# Shaping a minibinder for a Bacteroidota sorting domain protein

The target was a secretion system C-terminal sorting domain-containing protein from Bacteroidota.

Target sequence, possibly a single domain: MVRISIFDLENDLLEQGLSSDHSDNSMLEIYPNPTSSSIRIKNLFSTFEQSAFILYDMTGRVVMKHQIPNGIFTFELDLGMLANGVYQLQIRTANTLQTRKIILEH

Starting minibinder: MSELDRLQEIYEEFIAEIEEALRVLNGEGDEELYERNFGKAIPPYDGSPPLTPEDYRNPATMRSILALNRRMRDEVIARKAAQ

Backbone model:
Amino acid sequence: MVRISIFDLENDLLEQGLSSDHSDNSMLEIYPNPTSSSIRIKNLFSTFEQSAFILYDMTGRVVMKHQIPNGIFTFELDLGMLANGVYQLQIRTANTLQTRKIILEH
Amino acid sequence: MSELDRLQEIYEEFIAEIEEALRVLNGEGDEELYERNFGKAIPPYDGSPPLTPEDYRNPATMRSILALNRRMRDEVIARKAAQ
Repeated sequence: MVRISIFDLENDLLEQGLSSDHSDNSMLEIYPNPTSSSIRIKNLFSTFEQSAFILYDMTGRVVMKHQIPNGIFTFELDLGMLANGVYQLQIRTANTLQTRKIILEH
Repeated sequence: MSELDRLQEIYEEFIAEIEEALRVLNGEGDEELYERNFGKAIPPYDGSPPLTPEDYRNPATMRSILALNRRMRDEVIARKAAQ
């Protein structure tokens, strides 16, 4: 059996010590969701600063990952190359983790 | 809703989709949904070999992915209970 690369997701959850409640002054708006191609991620009350996104599929593998430019409120992801299904989007800083379910139907 | 609540919900959705995929492999499920979800190979970000539609048709592979998602859900539940 080919080993599935699940280590990143499991290790991240276990190592972070989960402090997700620290994100209460950062409210994400994501639309459209479901989407047929791309999503817009909007940070309602502040700019993205020292942030990255990571997108996981249901196998636990990272399928997209990038730093978010500092000082913007909104960025767009093109998901047109991905298979239909449900994905886990994470927005991370050094101190926070936010997660959202993304539904892709094209 | 807390971030742990959101994580649990995501893993529960993954579990449901994989359980449906296993029913399709047993001749009993929604074949159109299966083809939309598993009909296309997606290379991982790190360049490792992708899972392919052929890999997904192997029930042992699908059961491994199911076990992963169940373990992740259970770990989230345990962390919620510890807080």

Every structure here, like every gain, loss or unchanged outcome, was a computational estimate rather than a measurement.

## The binder's long loop and first helix

We begin with two swaps in the binder's long loop, Lys40Gln + Tyr45Ala, which left predicted affinity about the same. Gln40 settled against the target's Ala83. Ala45 lost the ring's contact with target Lys65 but kept the hydrogen bond to Val62, a bond between backbones that needs no particular side chain. The starting sequence remained the working design.

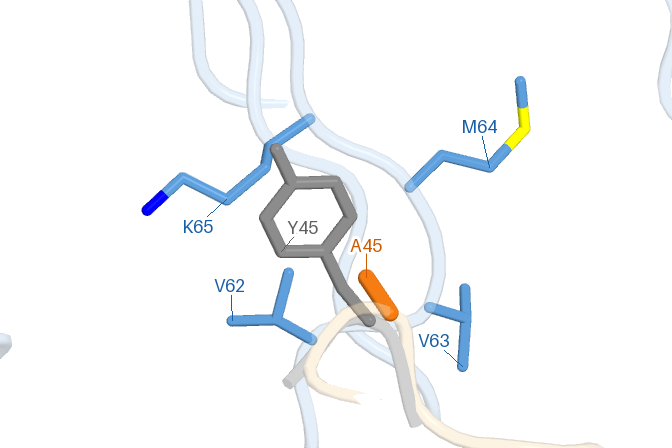
Tyr45Ala is shown with the old side chain in gray, the new one in orange and target residues Val62 to Lys65 in blue. Here and below, any dashes link polar atoms that lie close in one sampled model; the text goes by what most predictions agree on, which may be fewer bonds.

Tyr45Phe alone made the binder less likely to bind, by the model. This swap removed only the hydroxyl from a ring lying against the target's Val62 and Lys65. The variant could not be placed reliably, so the reason stayed unclear.

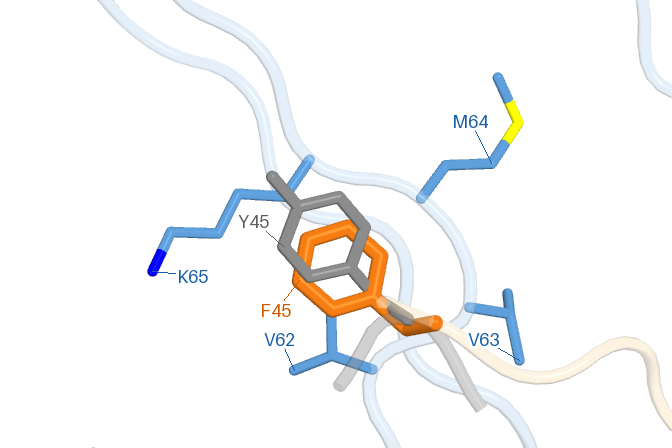
Tyr45Phe appears beside target residues Val62 to Lys65.

With Ile10Leu + Ile18Thr, both in the first helix, predicted affinity fell. Ile10 had rested on the target's Gln88, Arg100 and Lys101, while Ile18 only grazed Met58. Altered branching or added polarity may have spoiled the fit, but no dependable structure emerged.

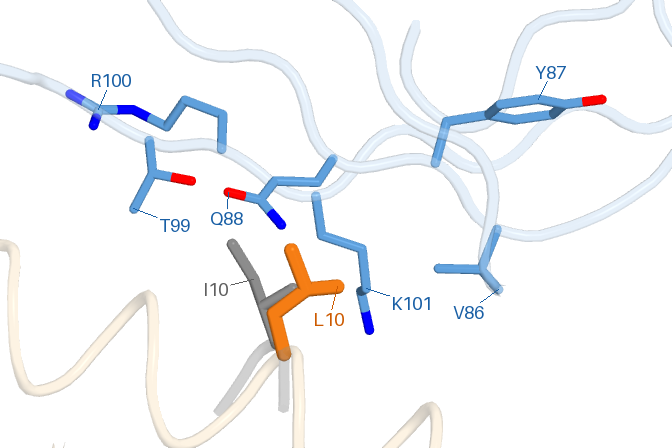
Ile10Leu is drawn with target Gln88, Thr99, Arg100 and Lys101.

## Around the target's Met58 and helical region

Glu17Val + Pro44Glu + Ile65Asn brought a large predicted loss. Glu17, in the first helix, had touched target Met58, and Ile65, in the fourth, had touched Thr59. The new arrangement was uncertain. Losing that hydrophobic isoleucine or the loop's stiffening proline could have mattered, as could the new valine.

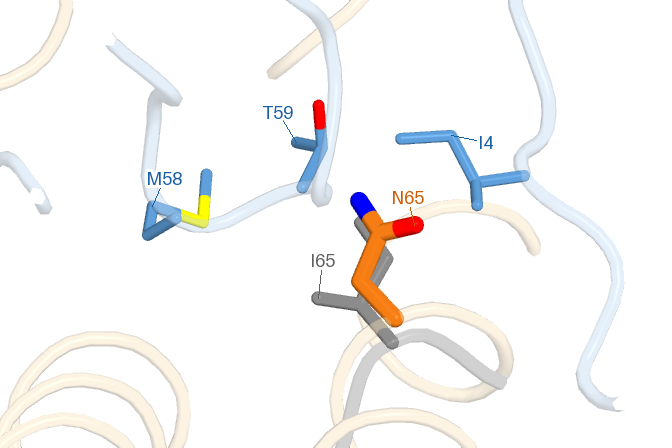
Ile65Asn is shown near target Ile4, Met58 and Thr59.

Glu75Thr, in the fourth helix, was expected to make little difference to affinity. Glutamate had leaned on target Leu14, whereas the shorter threonine only skimmed Glu10 and Leu13, and the binder's N-terminus picked up contacts with target Ser19 and Ser20. The glutamate looked dispensable, though the swap was not kept.

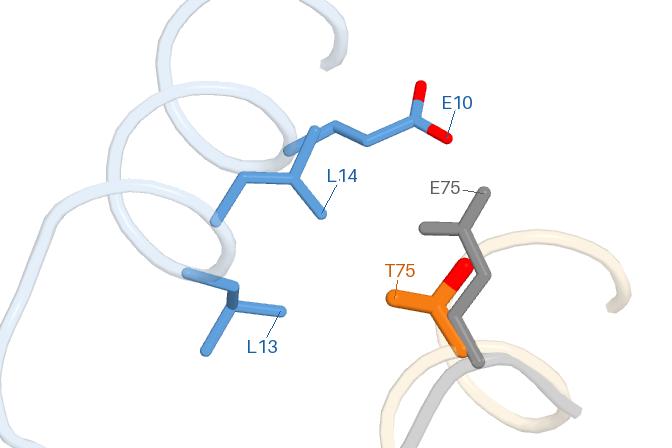
Glu75Thr appears with target Glu10, Leu13 and Leu14.

Predicted affinity fell with Arg6Glu + Phe14Trp + Ile42Ala. Arg6 had sat near the target's like-charged Arg100, so you might expect glutamate to suit that spot. But the trial also enlarged a first-helix ring nestled among target Met58, Val86 and Gln88, and trimmed a loop side chain touching Leu82 and Ala83. The complex was uncertain, and these effects could not be separated.

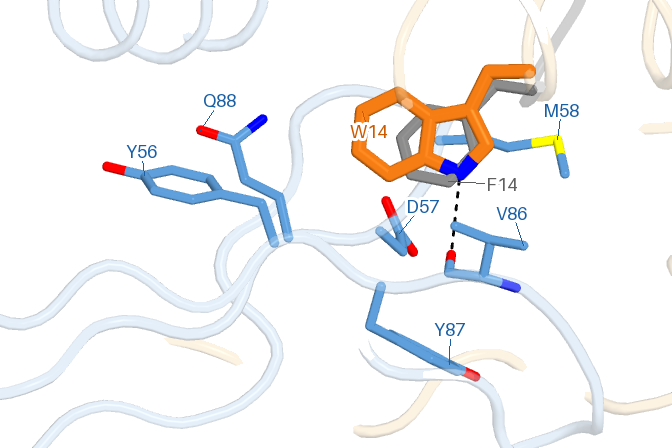
Phe14Trp is drawn among target Asp57, Met58 and Val86 to Gln88.

Leu7Tyr + Arg36Thr + Met72Lys left the design far less likely to bind, by the model. Leu7, in the first helix, had met target Thr99, and Arg36, in the second, had met Asn84. Met72, in the fourth, had lain against target Leu9, Glu10 and Leu13. A charge between those leucines could be costly, although no trustworthy placement supported that reading.

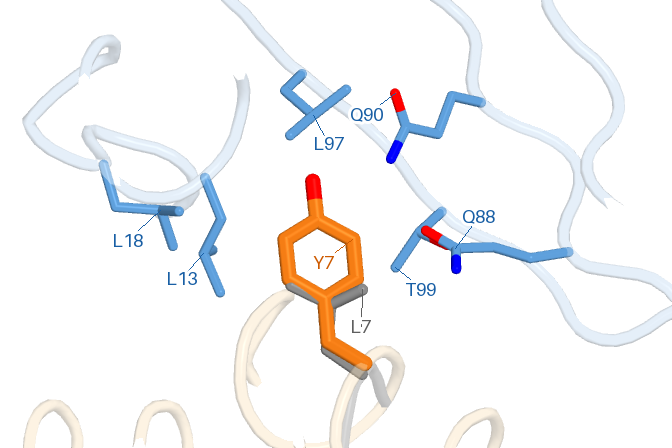
Leu7Tyr, laid onto the earlier design's pose, is shown with target Leu13, Gln88 and Thr99.

Next came Glu17Asp, and predicted affinity rose. One methylene shorter, the side chain drew back from target Met58 until it only brushed that residue and Val86. Meanwhile binder Asn37 met target Met58, binder Ile42 reached Val63, and binder Arg36 formed a salt bridge with Glu105. Perhaps the smaller acid let the second helix and loop settle closer. This became the working design.

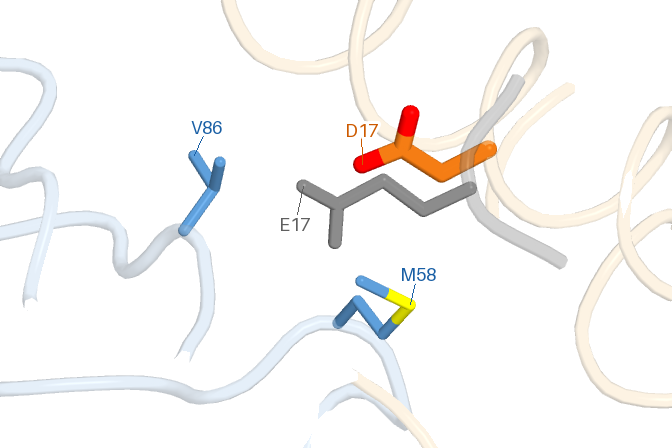
Glu17Asp appears beside target Met58 and Val86.

## Along the target's Thr59 to Lys65

Tyr45Ala + Leu68Thr + Glu75Ala gave a predicted loss against that working design. Ala45 again kept its backbone bond to target Val62 and lost Lys65. In the fourth helix, position 68 became polar and shifted from target Glu10 to Ile6, while position 75 had no stable partner before or after. Reduced hydrophobic packing was a plausible cause.

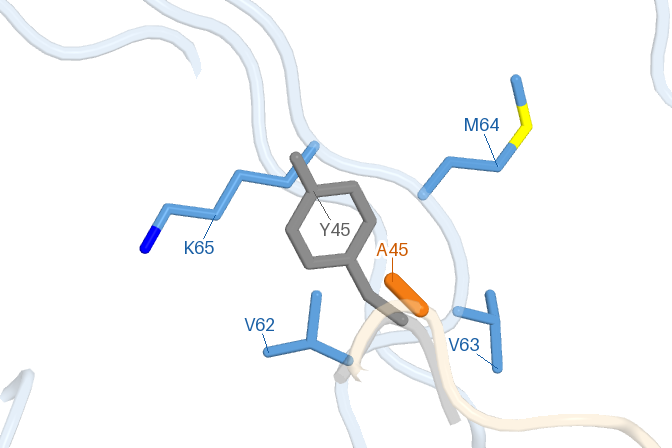
Tyr45Ala is drawn along target Val62 to Lys65.

The loop pair Tyr45Phe + Leu51Tyr was expected to reduce affinity. Phe45 preserved the tyrosine's contacts from target Val62 to Lys65, and the larger Tyr51 reached Arg61 as well as Thr59. The contacts did not explain the decline.

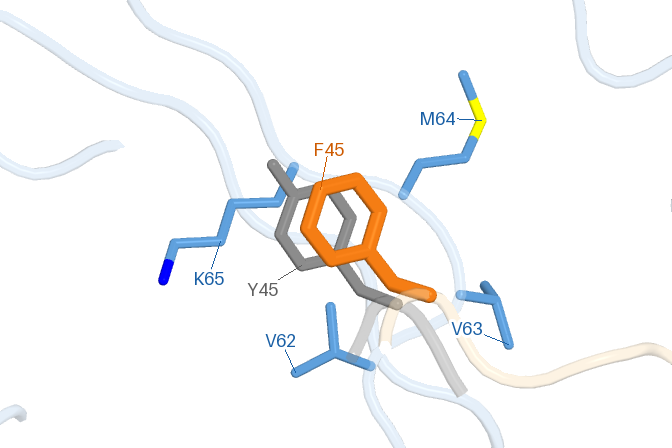
Tyr45Phe is shown against target Val62 to Lys65.

With Leu7Thr + Tyr56Ser + Met72Trp, predicted affinity fell sharply. Leu7 had touched target Gln88 and Thr99, and the binder's Tyr56, in its third helix, had touched Thr59. Both became small and polar, while a bulky ring replaced the flexible methionine beside target Leu9 and Leu13. Either lost packing or crowding could explain it, but the binding arrangement was unresolved.

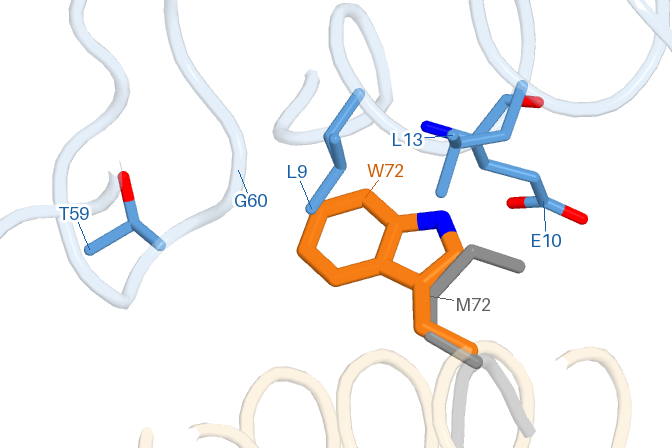
Met72Trp, laid onto the earlier design's pose, appears with target Leu9, Glu10 and Leu13.

Gly39Ser + Tyr45Phe + Leu51Tyr produced a large predicted gain and became the working design. Phe45 again lay along target Val62 to Lys65, Tyr51 reached Arg61, and binder Arg79 gained contact with target Leu14. Recall that the same two aromatic swaps had lost ground on the same background, so Ser39 made the difference here. Yet neither glycine nor serine held a lasting target contact. Serine allows fewer backbone shapes, so it may have steadied the loop.

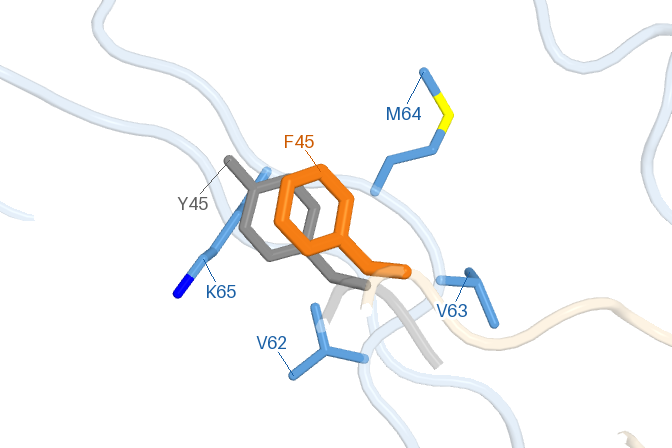
Tyr45Phe is drawn with target Val62, Val63, Met64 and Lys65.

Ile18Phe + Phe45Tyr made binding much less likely, by the model. Phe18 stayed on target Met58, while the restored tyrosine kept its backbone bond but lost Val63 and Met64. In the first helix, Leu7 and Glu13 lost packing against target Gln88 and Lys101, though other contacts formed. Either the bulkier ring or the returning hydroxyl might have shifted the fit.

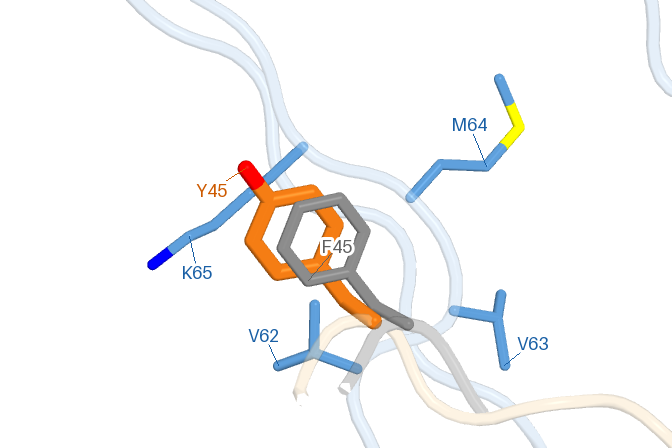
Phe45Tyr appears alongside target Val62 to Lys65.

## The target's Ala83 loop and the binder's helices

For Lys40Asn + Thr61Ile + Leu68Val, the predicted loss was large. Asn40 scarcely reached target Ala83, where lysine had rested, and binder Ile42 lost Tyr87. In the fourth helix, position 61 made no lasting contact either way, while Val68 left target Ile6 and only grazed Thr59. Valine's shorter reach and weaker helix preference may have contributed.

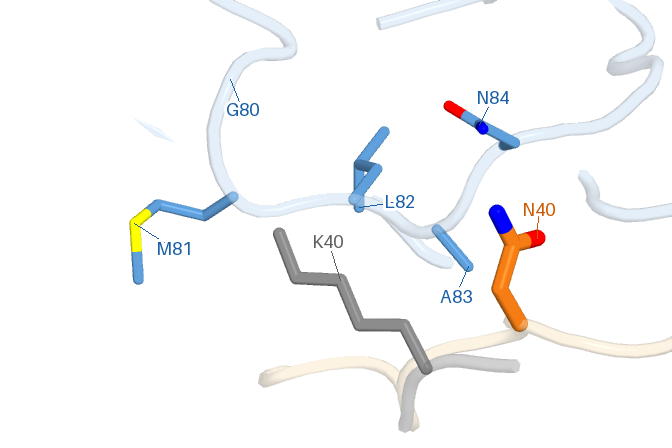
Lys40Asn is shown near target Gly80 to Asn84.

Ile65Val, by itself, was expected to reduce affinity greatly. Valine still touched target Thr59 and even added Ile4. Elsewhere, however, binder Leu7, Phe45 and Arg79 lost target Gln88, Val63 and Leu14, respectively. Removing a single carbon seemed to alter how the whole binder was seated.

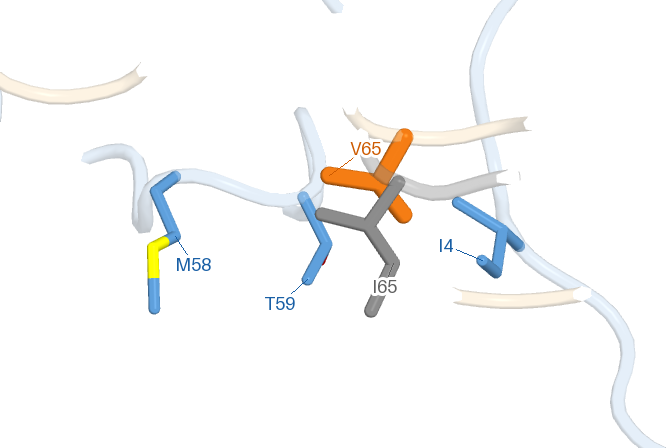
Ile65Val is drawn beside target Ile4, Met58 and Thr59.

Predicted affinity rose with Lys40Gly + Glu75Ala, and both swaps entered the working design. Gly40 largely let go of target Ala83, while Ala75 touched Leu14 as well as Leu13. Binder Leu68 and Arg71 gained target Phe7, although Leu7 and Arg79 gave up contacts. A small, nonpolar helix former plausibly suited those target leucines, but neither swap was tested alone.

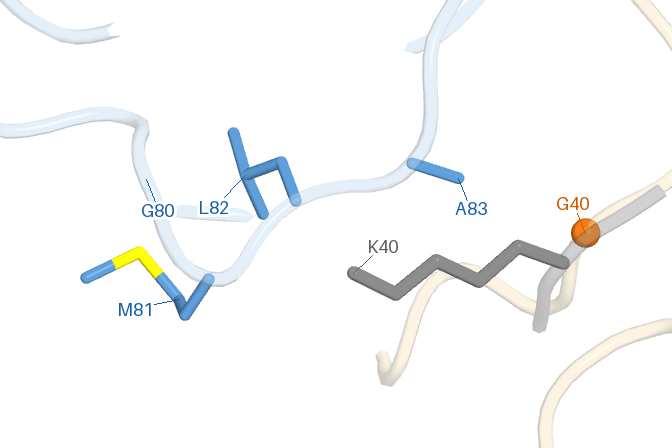
Lys40Gly appears with target Gly80 to Ala83.

Ile10Leu + Asn37Leu + Tyr51Leu led to a steep fall in predicted affinity. Ile10 had fitted against target Gln88 and Thr99 to Lys101, Asn37 against Met58, and Tyr51 against Thr59 and Arg61. The new contacts could not be read with confidence. Leucine at position 10 had now accompanied two losses, hinting that isoleucine's shape mattered without proving it.

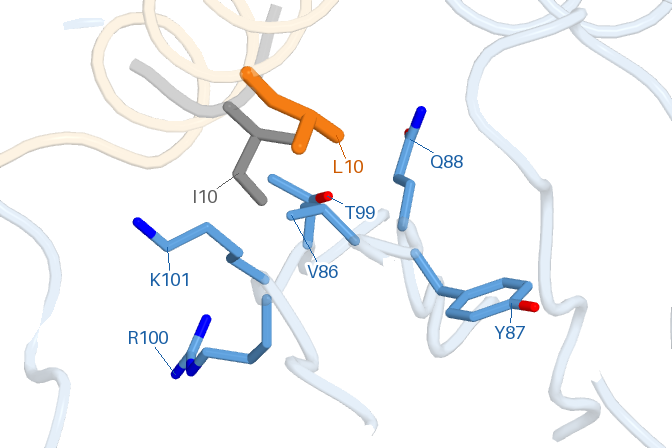
Ile10Leu is shown among target Val86 to Gln88 and Thr99 to Lys101.

Leu4Tyr + Ile42Arg was less likely to bind than the working design, by the model. Leu4, in the first helix, had hardly met the target, whereas tyrosine hydrogen-bonded to its Gly17 backbone. Arg42 left target Val63 and bonded to Tyr87 and the Asn84 backbone. However, binder Asp17, Tyr56 and Leu68 lost target Met58, Thr59 and Phe7. The new polar bonds may not have repaid the lost packing.

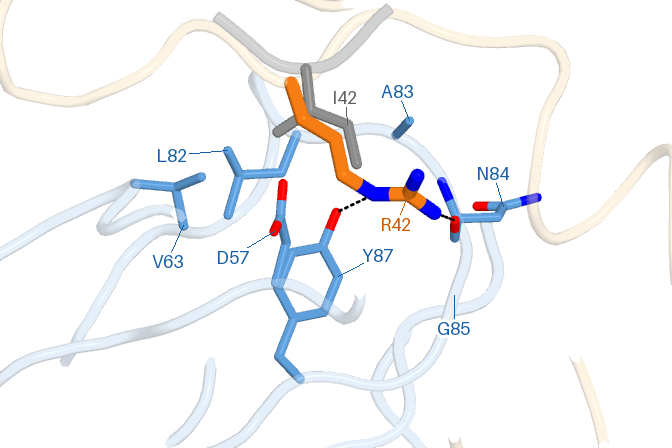
Ile42Arg is drawn with target Asp57, Val63, Ala83, Asn84 and Tyr87.

## The interface as a whole

The best design carried Glu17Asp + Gly39Ser + Lys40Gly + Tyr45Phe + Leu51Tyr + Glu75Ala, a large predicted gain over the start.

Its sequence: MSELDRLQEIYEEFIADIEEALRVLNGEGDEELYERNFSGAIPPFDGSPPYTPEDYRNPATMRSILALNRRMRDAVIARKAAQ

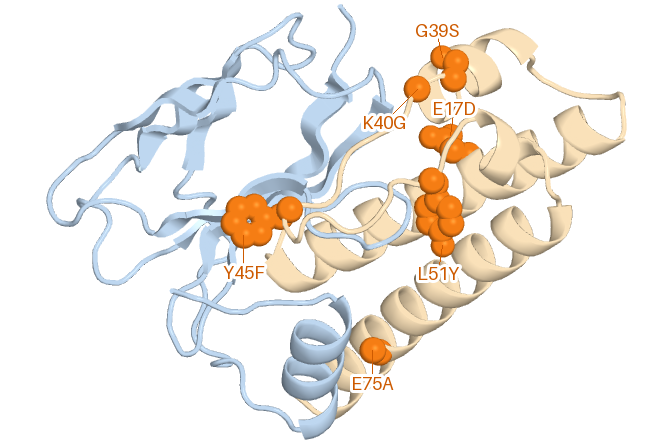
The final complex shows the target in pale blue, the binder in pale orange and the side chains that differ from the start as orange spheres.

So what did this target want? The predictions favored closely fitted hydrophobic side chains. The binder's Ile10 and Phe14 covered the target strands around Gln88, its Ile65 sat on Thr59, and its Leu68 and Met72 met the helix around Ile6. Salt bridges joined binder Glu3, Glu13, Arg36 and Arg71 to target Arg100, Lys101, Glu105 and Glu10, respectively, though none was tested alone.

In the binder's loop, position 45 paired its backbone with target Val62. Phe45 and Tyr51 were favored together only once Ser39 accompanied them, a reminder to look beyond the contacting residues. The predictions also preferred a short acid at binder position 17 and, as a pair, small residues at 40 and 75.

They argued most clearly against shortening the binder's Ile65. More tentatively, because these swaps came in groups, they disfavored leucine at 10, bulkier rings at 14 and 18, smaller residues at 68, charge or bulk at 72, and replacing Leu7 or Ile42. Overall, the predictions favored preserving the packing across the interface over adding hydrogen bonds at its expense.